# Nanobody replacements against a Leptonema Hpt domain protein

The target was an Hpt domain protein from Leptonema.

Target sequence: MSRIRLEVSKELEDIMPLFLDTVSKNISSIHDALQSGDFETVRTLGHRMKGAGGGYGFDRVTELGREIEIAAKESNAARCRSLNEELSQLMANTDIVFVDKPL

Starting nanobody, numbered sequentially along the chain: QVQLQESGGGLVQAGDSLRLSCAASGRTSSIGAMGWFRQAPGKEREFVAGIGRNGRTTHYADFVKGRFTISRDNVKNTVYLQMNSLKPEDTAVYYCAADLLNIDGVDPDYIDYWGQGTQVTVSS

Folding the sequences together gives this model.
């Protein structure tokens, strides 16, 4: 997995760590929900990440959130697991750099 | 962790104005977007207006656009809804809402925190 540099406005410096922590916790919650067949939880967490990623300039989280929501609506556990692993790898391989740019 | 308290509701006549306030307390630094929803008896709760963390990005439901204005004071951790030209159809309990994750606007499908609501009654 290649490293990804995400340039984020300095205006988000105080809240970006909370966003990243939340995504990490969602990855764990999706993993647990899939083990118990709880697709409603998976759908909900996917939906929320789909809605939130754009505000932080992290479009790949938005895209993965959307795909997770879709796969969960279809009760497609294998697809949900694959997407959640991709999200985990994205988070592990992304470096956040705060820069002077407008929101 | 975050508490939301609405105020400013009441009984008014059609055509009147009313200003709702919602004070946030607790871990307010973690709050992203905030907004207002309403629920009339026997109806589903519906989005009214939302405002981003920056206090500049605003969103309005089609049915209230032009009559209502949302604003936010991040020093006071308070969001406001100025309601002008009120109609009997605006009668509802108005709820303050806050999202932790979304910073551009509230997600009508998922809200992290709700207030207790304040009654607005508009008589003809």
């Amino acid at each position: 997995m290649s490293r990804i540099r995400l340039e984020v406005s300095k205006e988000l410096e105080d809240i970006m760590p909370l966003f990243l922590d939340t995504v990490s916790k969602n990855i764990s919650s999706i993993h647990d929900a899939l083990q118990s067949g709880d697709f409603e939880t998976v759908r909900t967490l996917g939906h929320r990440m789909k809605g939130a990623g754009g505000g932080y300039g992290f479009d790949r989280v938005t895209e993965l959130g959307r795909e997770i929501e879709i796969a969960a609506k279809e009760s497609n556990a294998a697809r949900c697991r694959s997407l959640n692993e991709e999200l985990s790898q994205l988070m592990a391989n992304t470096d956040i750099v705060f820069v002077d740019k407008p929101l | 962790q975050v508490q939301l308290q609405e105020s400013g509701g009441g009984l008014v006549q059609a055509g009147d104005s009313l200003r709702l306030s919602c004070a946030a307390s607790g871990r307010t630094s973690s709050i992203g977007a905030m907004g207002w929803f309403r629920q009339a008896p026997g109806k589903e709760r519906e989005f009214v207006a939302g405002i981003g963390r920056n206090g500049r990005t605003t969103h309005y439901a089609d049915f209230v656009k032009g009559r209502f204005t949302i604003s936010r004071d991040n020093v006071k951790n308070t969001v406001y809804l100025q309601m002008n030209s009120l109609k009997p159809e605006d009668t509802a309990v108005y709820y303050c809402a806050a999202d932790l994750l979304n910073i551009d606007g509230v997600d009508p499908d998922y809200i992290d925190y709700w207030g207790q609501g304040t009654q607005v009654t508009v008589s003809s």

All structures and binding outcomes here were computed, and none was measured experimentally.

## L100S and D104G

At first pass, L100S with D104G seemed to hurt predicted binding badly. In the starting binder's CDR3, Leu100 had only grazed target Ile15 and Tyr56, and Asp104 had brushed target Gly54 and Gly55. The variant could not be placed reliably on the target. Such faint contacts hardly explained the loss, so a change in loop shape or flexibility may have been responsible. Neither replacement was kept.

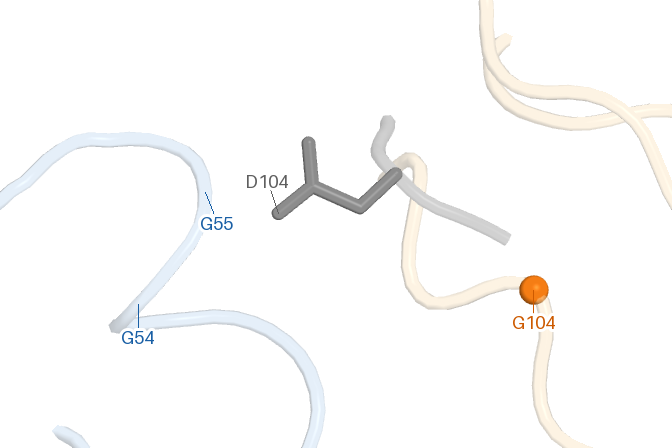
D104G overlaid on the earlier pose near target Gly54 and Gly55, with the old side chain gray, the new residue orange and the target blue. Dashes in these pictures mark polar contacts in a single prediction; the text follows the consensus of the predictions, so the two can differ.

## N54Y and D109E

Next came N54Y with D109E, which raised predicted affinity over the starting design. In CDR2, Asn54 had made no steady contact, whereas Tyr54 hydrogen-bonded to the backbone of target Glu11 and rested against target Leu12 and Leu103. In CDR3, the longer Glu109 kept the aspartate's packing against target His47, added a hydrogen bond to it and formed a salt bridge with target Arg43.

Nearby, binder Leu101 gained contact with target Arg48, binder Asn102 moved its hydrogen bond from the backbone of target Ala52 to that of Gly51, and binder Ile103 lost contact with target Leu12. Either replacement could have supplied the gain, and both were carried forward.

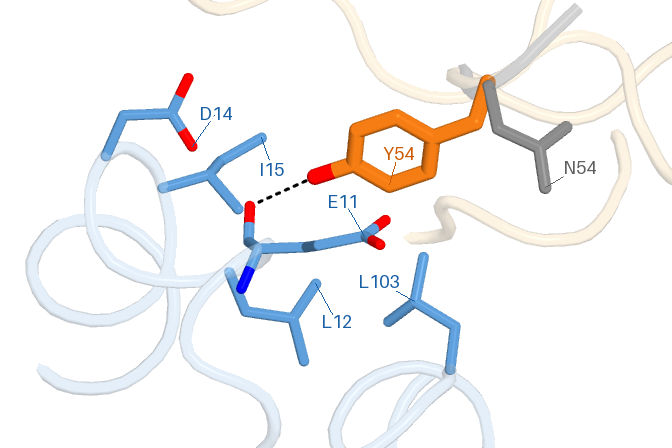
N54Y beside target Glu11, Leu12, Asp14, Ile15 and Leu103.

## R53G

The effect of R53G on modelled binding was strongly detrimental. Arg53 in CDR2 had formed a salt bridge with target Asp14 and lain against target Ile15. Glycine offered neither the charge nor the carbon chain, and no dependable binding arrangement emerged. Arg53, apparently an anchor, was retained.

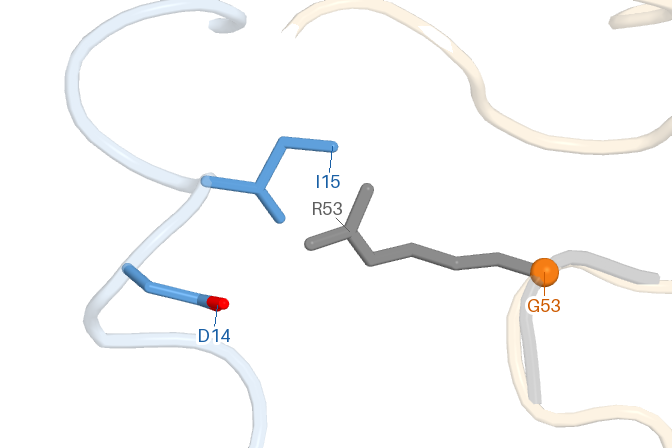
R53G overlaid on the earlier pose, with target Asp14 and Ile15.

## L100F and I103K

Together, L100F and I103K appeared to weaken predicted binding severely. In CDR3, Leu100 had only skimmed target Tyr56, while Ile103 had packed against target Gly55 and Tyr56. The variant's placement became uncertain, and it was dropped. Burying a lysine's charge on that uncharged patch was plausibly costly, although the bulkier phenylalanine could also have disturbed the loop.

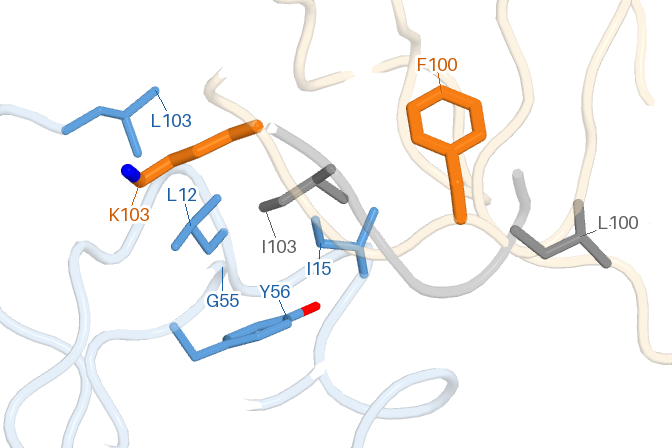
I103K and L100F with target Leu12, Ile15, Gly55, Tyr56 and Leu103.

## L101F

With L101F, predicted affinity stayed about level with the best design so far. Leu101 in CDR3 had nestled against target Phe19, Thr22, Arg48 and Ala52, with a backbone hydrogen bond to target Tyr56. Phenylalanine kept these contacts and also reached target Val23 and Met49, while binder Tyr110 lost its packing against target Thr44. The wider hydrophobic contact brought no net benefit, so leucine stayed.

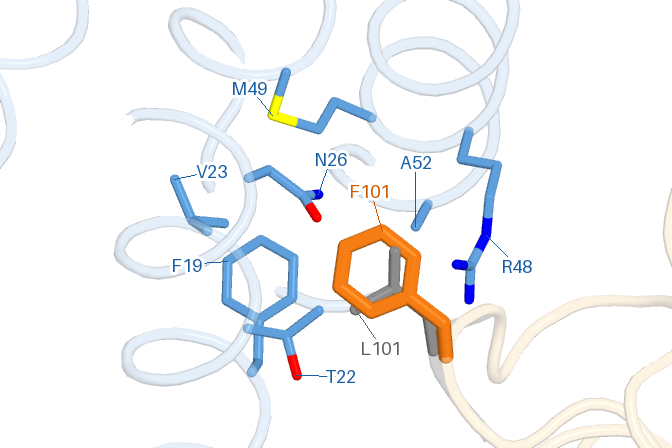
L101F among target Phe19, Thr22, Val23, Arg48, Met49 and Ala52.

## Y54R and Y110F

The computed effect of Y54R with Y110F was a large loss of binding. Binder Arg54 still touched target Leu103 but lacked the tyrosine's contacts with target Glu11 and Leu12. In CDR3, Tyr110 had hydrogen-bonded to target Arg43 and Thr44 and leaned on Thr44, His47 and Arg48. Phenylalanine, lacking the hydroxyl, kept only the Thr44 packing. Binder Asn102 also lost its bond to target Gly51. With contacts lost at both replaced positions, the blame could not be divided, and both tyrosines stayed.

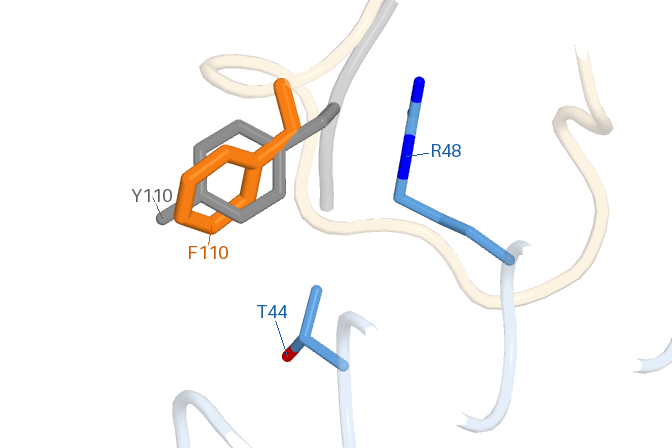
Y110F near target Thr44 and Arg48, with the old binder overlaid on the new pose.

## L101M

L101M looked roughly neutral for predicted binding. Binder Met101 preserved leucine's contacts with target Phe19, Thr22, Ala52 and Tyr56, trading target Arg48 for Met49. The hydrogen bond from binder Asn102 moved from target Gly51 back to Ala52. The site seemed to accept hydrophobic side chains of different shapes, and Leu101 was kept.

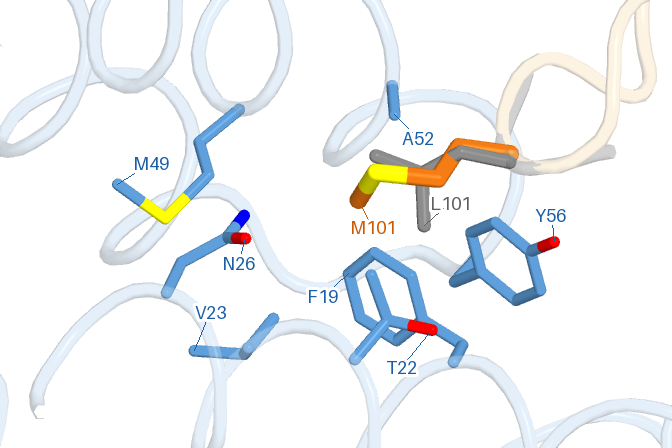
L101M among target Phe19, Thr22, Met49, Ala52 and Tyr56.

## D104E

Relative to the best design so far, D104E neither clearly raised nor lowered expected affinity. Binder Asp104 had lightly touched target Gly54 and Gly55, and the longer glutamate settled against Gly55. It kept the negative charge but gained no salt bridge, which may be why little changed. It was not adopted.

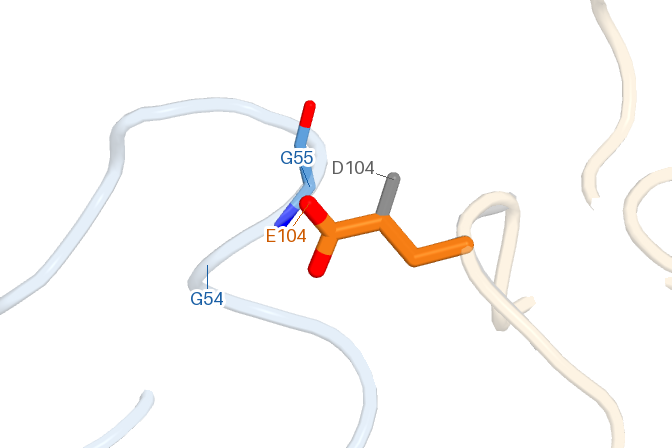
D104E next to target Gly54 and Gly55.

## D99N

The effect of D99N on predicted binding was favorable. Asp99 in CDR3 had formed a salt bridge with target Arg48, whereas the neutral asparagine had no lasting target contact. Binder Leu101 also lost touch with target Arg48, and binder Glu109 lost its salt bridge to target Arg43 and its hydrogen bond to target His47.

These contacts did not explain the improvement. One possibility is that stripping water from the aspartate had cost more than its salt bridge repaid. D99N joined the best design so far.

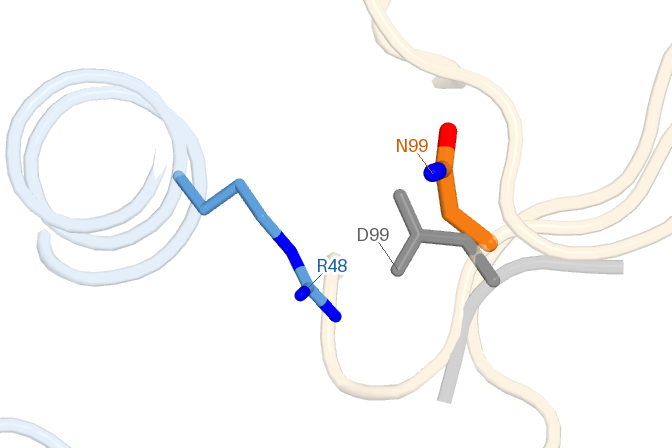
D99N with target Arg48.

## N102M

N102M appeared to help modelled binding. Asn102 in CDR3 had hydrogen-bonded to the backbone of target Gly51 and touched target Ala52. Methionine gave up the bond and lay across both residues. Glycine and alanine leave a helix surface fairly open, and a flexible nonpolar side chain probably covered it better. This replacement was carried forward.

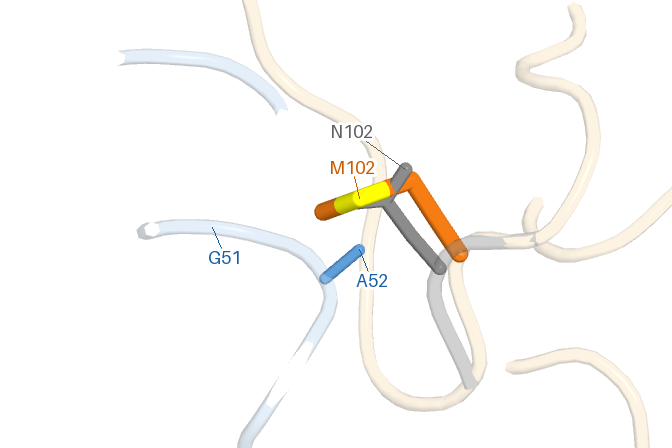
N102M beside target Gly51 and Ala52.

## R53F and D104V

Pairing R53F with D104V sharply lowered predicted affinity relative to the best design so far. No trustworthy complex emerged. Phenylalanine could not reproduce the salt bridge from binder Arg53 to target Asp14, a likely cause given the R53G result. Binder Asp104 had only brushed target Gly55, but a contribution from valine could not be excluded. Both replacements were discarded.

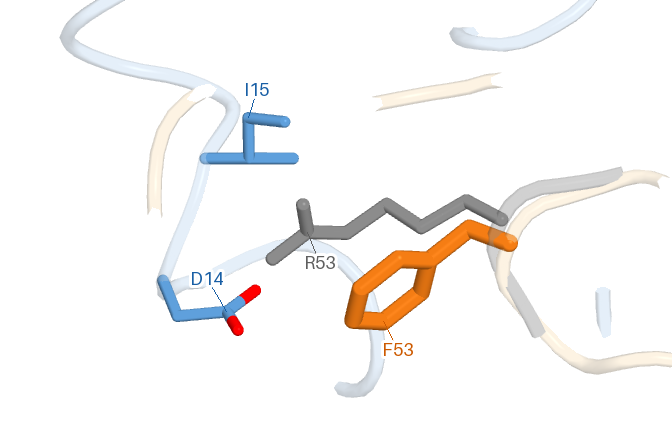
R53F overlaid on the earlier pose, with target Asp14 and Ile15.

## L101F in the Asn99 and Met102 background

The effect of L101F on predicted binding was again about neutral. By now, binder Leu101 sat against target Ile15, Leu18, Phe19 and Thr22, still with its backbone bond to target Tyr56. Phenylalanine made the same contacts, and binder Tyr54 gained a hydrogen bond to target Asp14. Extra bulk offered no evident advantage, so leucine remained.

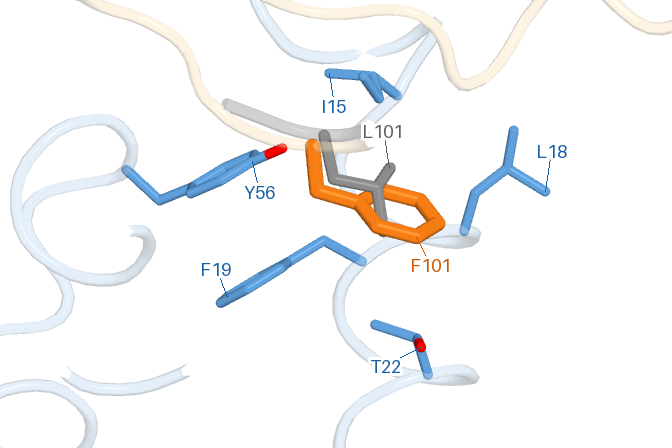
L101F among target Ile15, Leu18, Phe19, Thr22 and Tyr56.

## Y54R and E109F

Y54R with E109F seemed to hurt computed binding greatly. Binder Arg54 formed a salt bridge with target Glu11 and touched target Leu103, but lost the tyrosine's hydrogen bond to the Glu11 backbone and its packing against target Leu12. Binder Phe109 scarcely reached target His47, where glutamate had rested. The new salt bridge was evidently not enough, and the pair was rejected. Because Y54R never appeared alone, its own cost remained unknown.

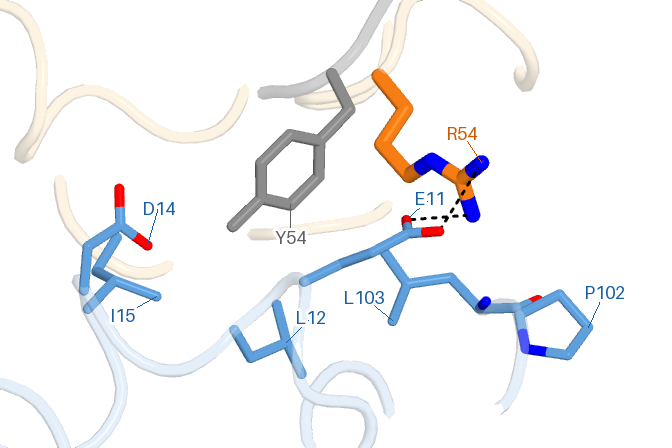
Y54R near target Glu11, Leu12, Asp14 and Leu103.

## I103F

With I103F, expected affinity fell far below that of the best design so far. Binder Ile103 had fitted against target Leu12, Gly55 and Tyr56, and with phenylalanine the nanobody could not be positioned with confidence. Since the side chain remained hydrophobic, size or shape was the likely problem. A snug site would also be consistent with the earlier variant containing I103K. Isoleucine stayed.

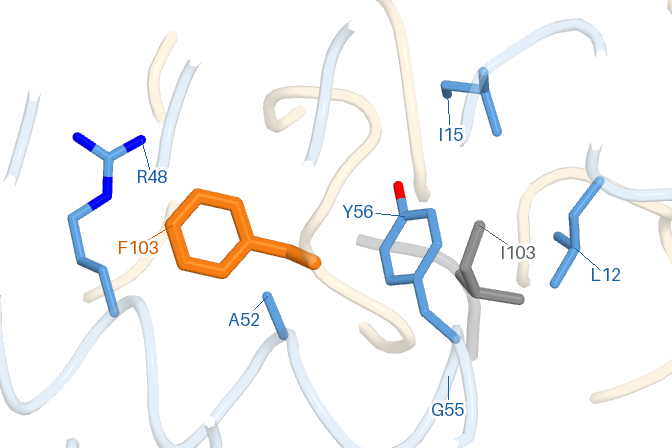
I103F overlaid on the earlier pose, near target Leu12, Ile15, Ala52, Gly55 and Tyr56.

## S29I

The modelled effect of S29I on binding was essentially neutral. Ser29 in CDR1 had made glancing contact with target Ile15, and isoleucine instead rested on target Leu18. This nonpolar contact was perhaps too peripheral to matter, and the replacement was not kept.

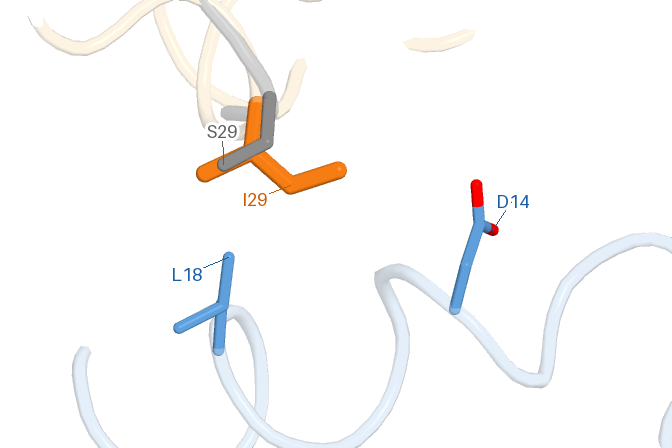
S29I near target Asp14 and Leu18.

## D104T and D107G

D104T with D107G appeared very damaging to predicted binding. In CDR3, Asp104 had grazed target Gly55, while Asp107 had both hydrogen-bonded to and packed against target His47. The variant found no convincing position and was set aside. Losing the Asp107 side chain offered a direct explanation, but a looser loop or the threonine could also have mattered.

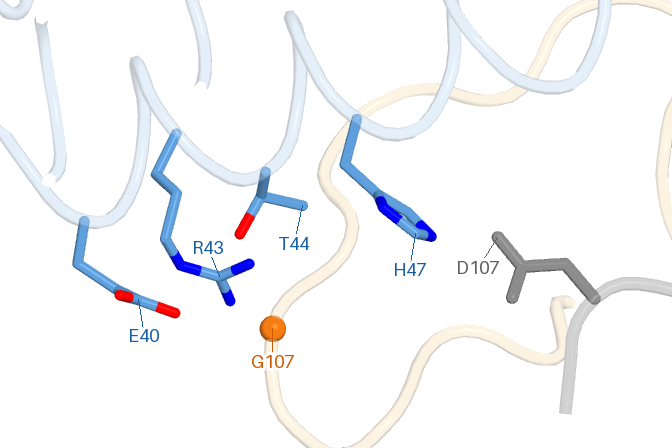
D107G overlaid on the earlier pose, with target Glu40, Arg43, Thr44 and His47.

## The design with N54Y, D99N, N102M and D109E

The best design overall carried these four replacements. Its predicted binding was far better than the starting nanobody's, and its interface was modelled with confidence.

Final sequence: QVQLQESGGGLVQAGDSLRLSCAASGRTSSIGAMGWFRQAPGKEREFVAGIGRYGRTTHYADFVKGRFTISRDNVKNTVYLQMNSLKPEDTAVYYCAANLLMIDGVDPEYIDYWGQGTQVTVSS

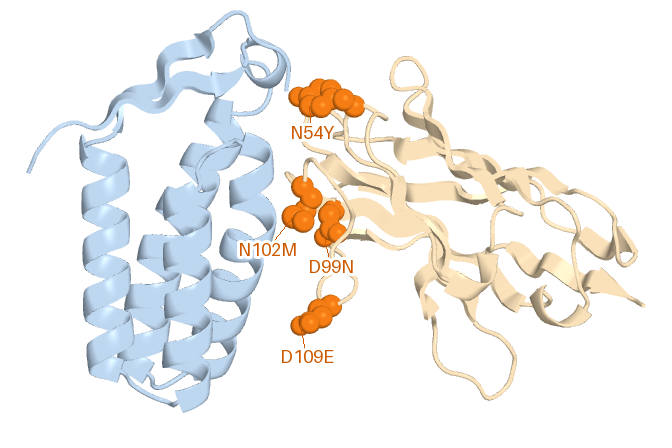
The whole final complex, with the target pale blue, the binder pale orange and the side chains that differ from the start as orange spheres.

## What this target wants from a binder

The predictions favored a hydrophobic stretch in CDR3. Position 101, facing target Ile15, Leu18, Phe19 and Thr22, was served as well by leucine as by phenylalanine or methionine. Position 102 did better with methionine than asparagine over target Gly51 and Ala52, and position 103 favored isoleucine against target Leu12, Gly55 and Tyr56. Nearby, neutral asparagine was preferred to aspartate at binder position 99.

In CDR2, the predictions favored positively charged Arg53 opposite target Asp14. Binder Tyr54 supplied packing and a hydrogen bond, though its benefit was seen only together with Glu109, and binder Arg56 paired with target Glu11. Further along CDR3, Asp107 and Glu109 met target His47, Tyr110 covered target Thr44 and Arg48, and Asp112 formed a salt bridge with that arginine.

The clearest things to avoid in these models were removing binder Arg53 and putting a bulky ring at binder position 103. Replacing Leu100, Tyr54, Asp107 or Tyr110, placing lysine at 103, or losing the acid at 104 or 109 also accompanied large predicted losses, but only in pairs, so the individual cost of each of these binder changes stayed uncertain.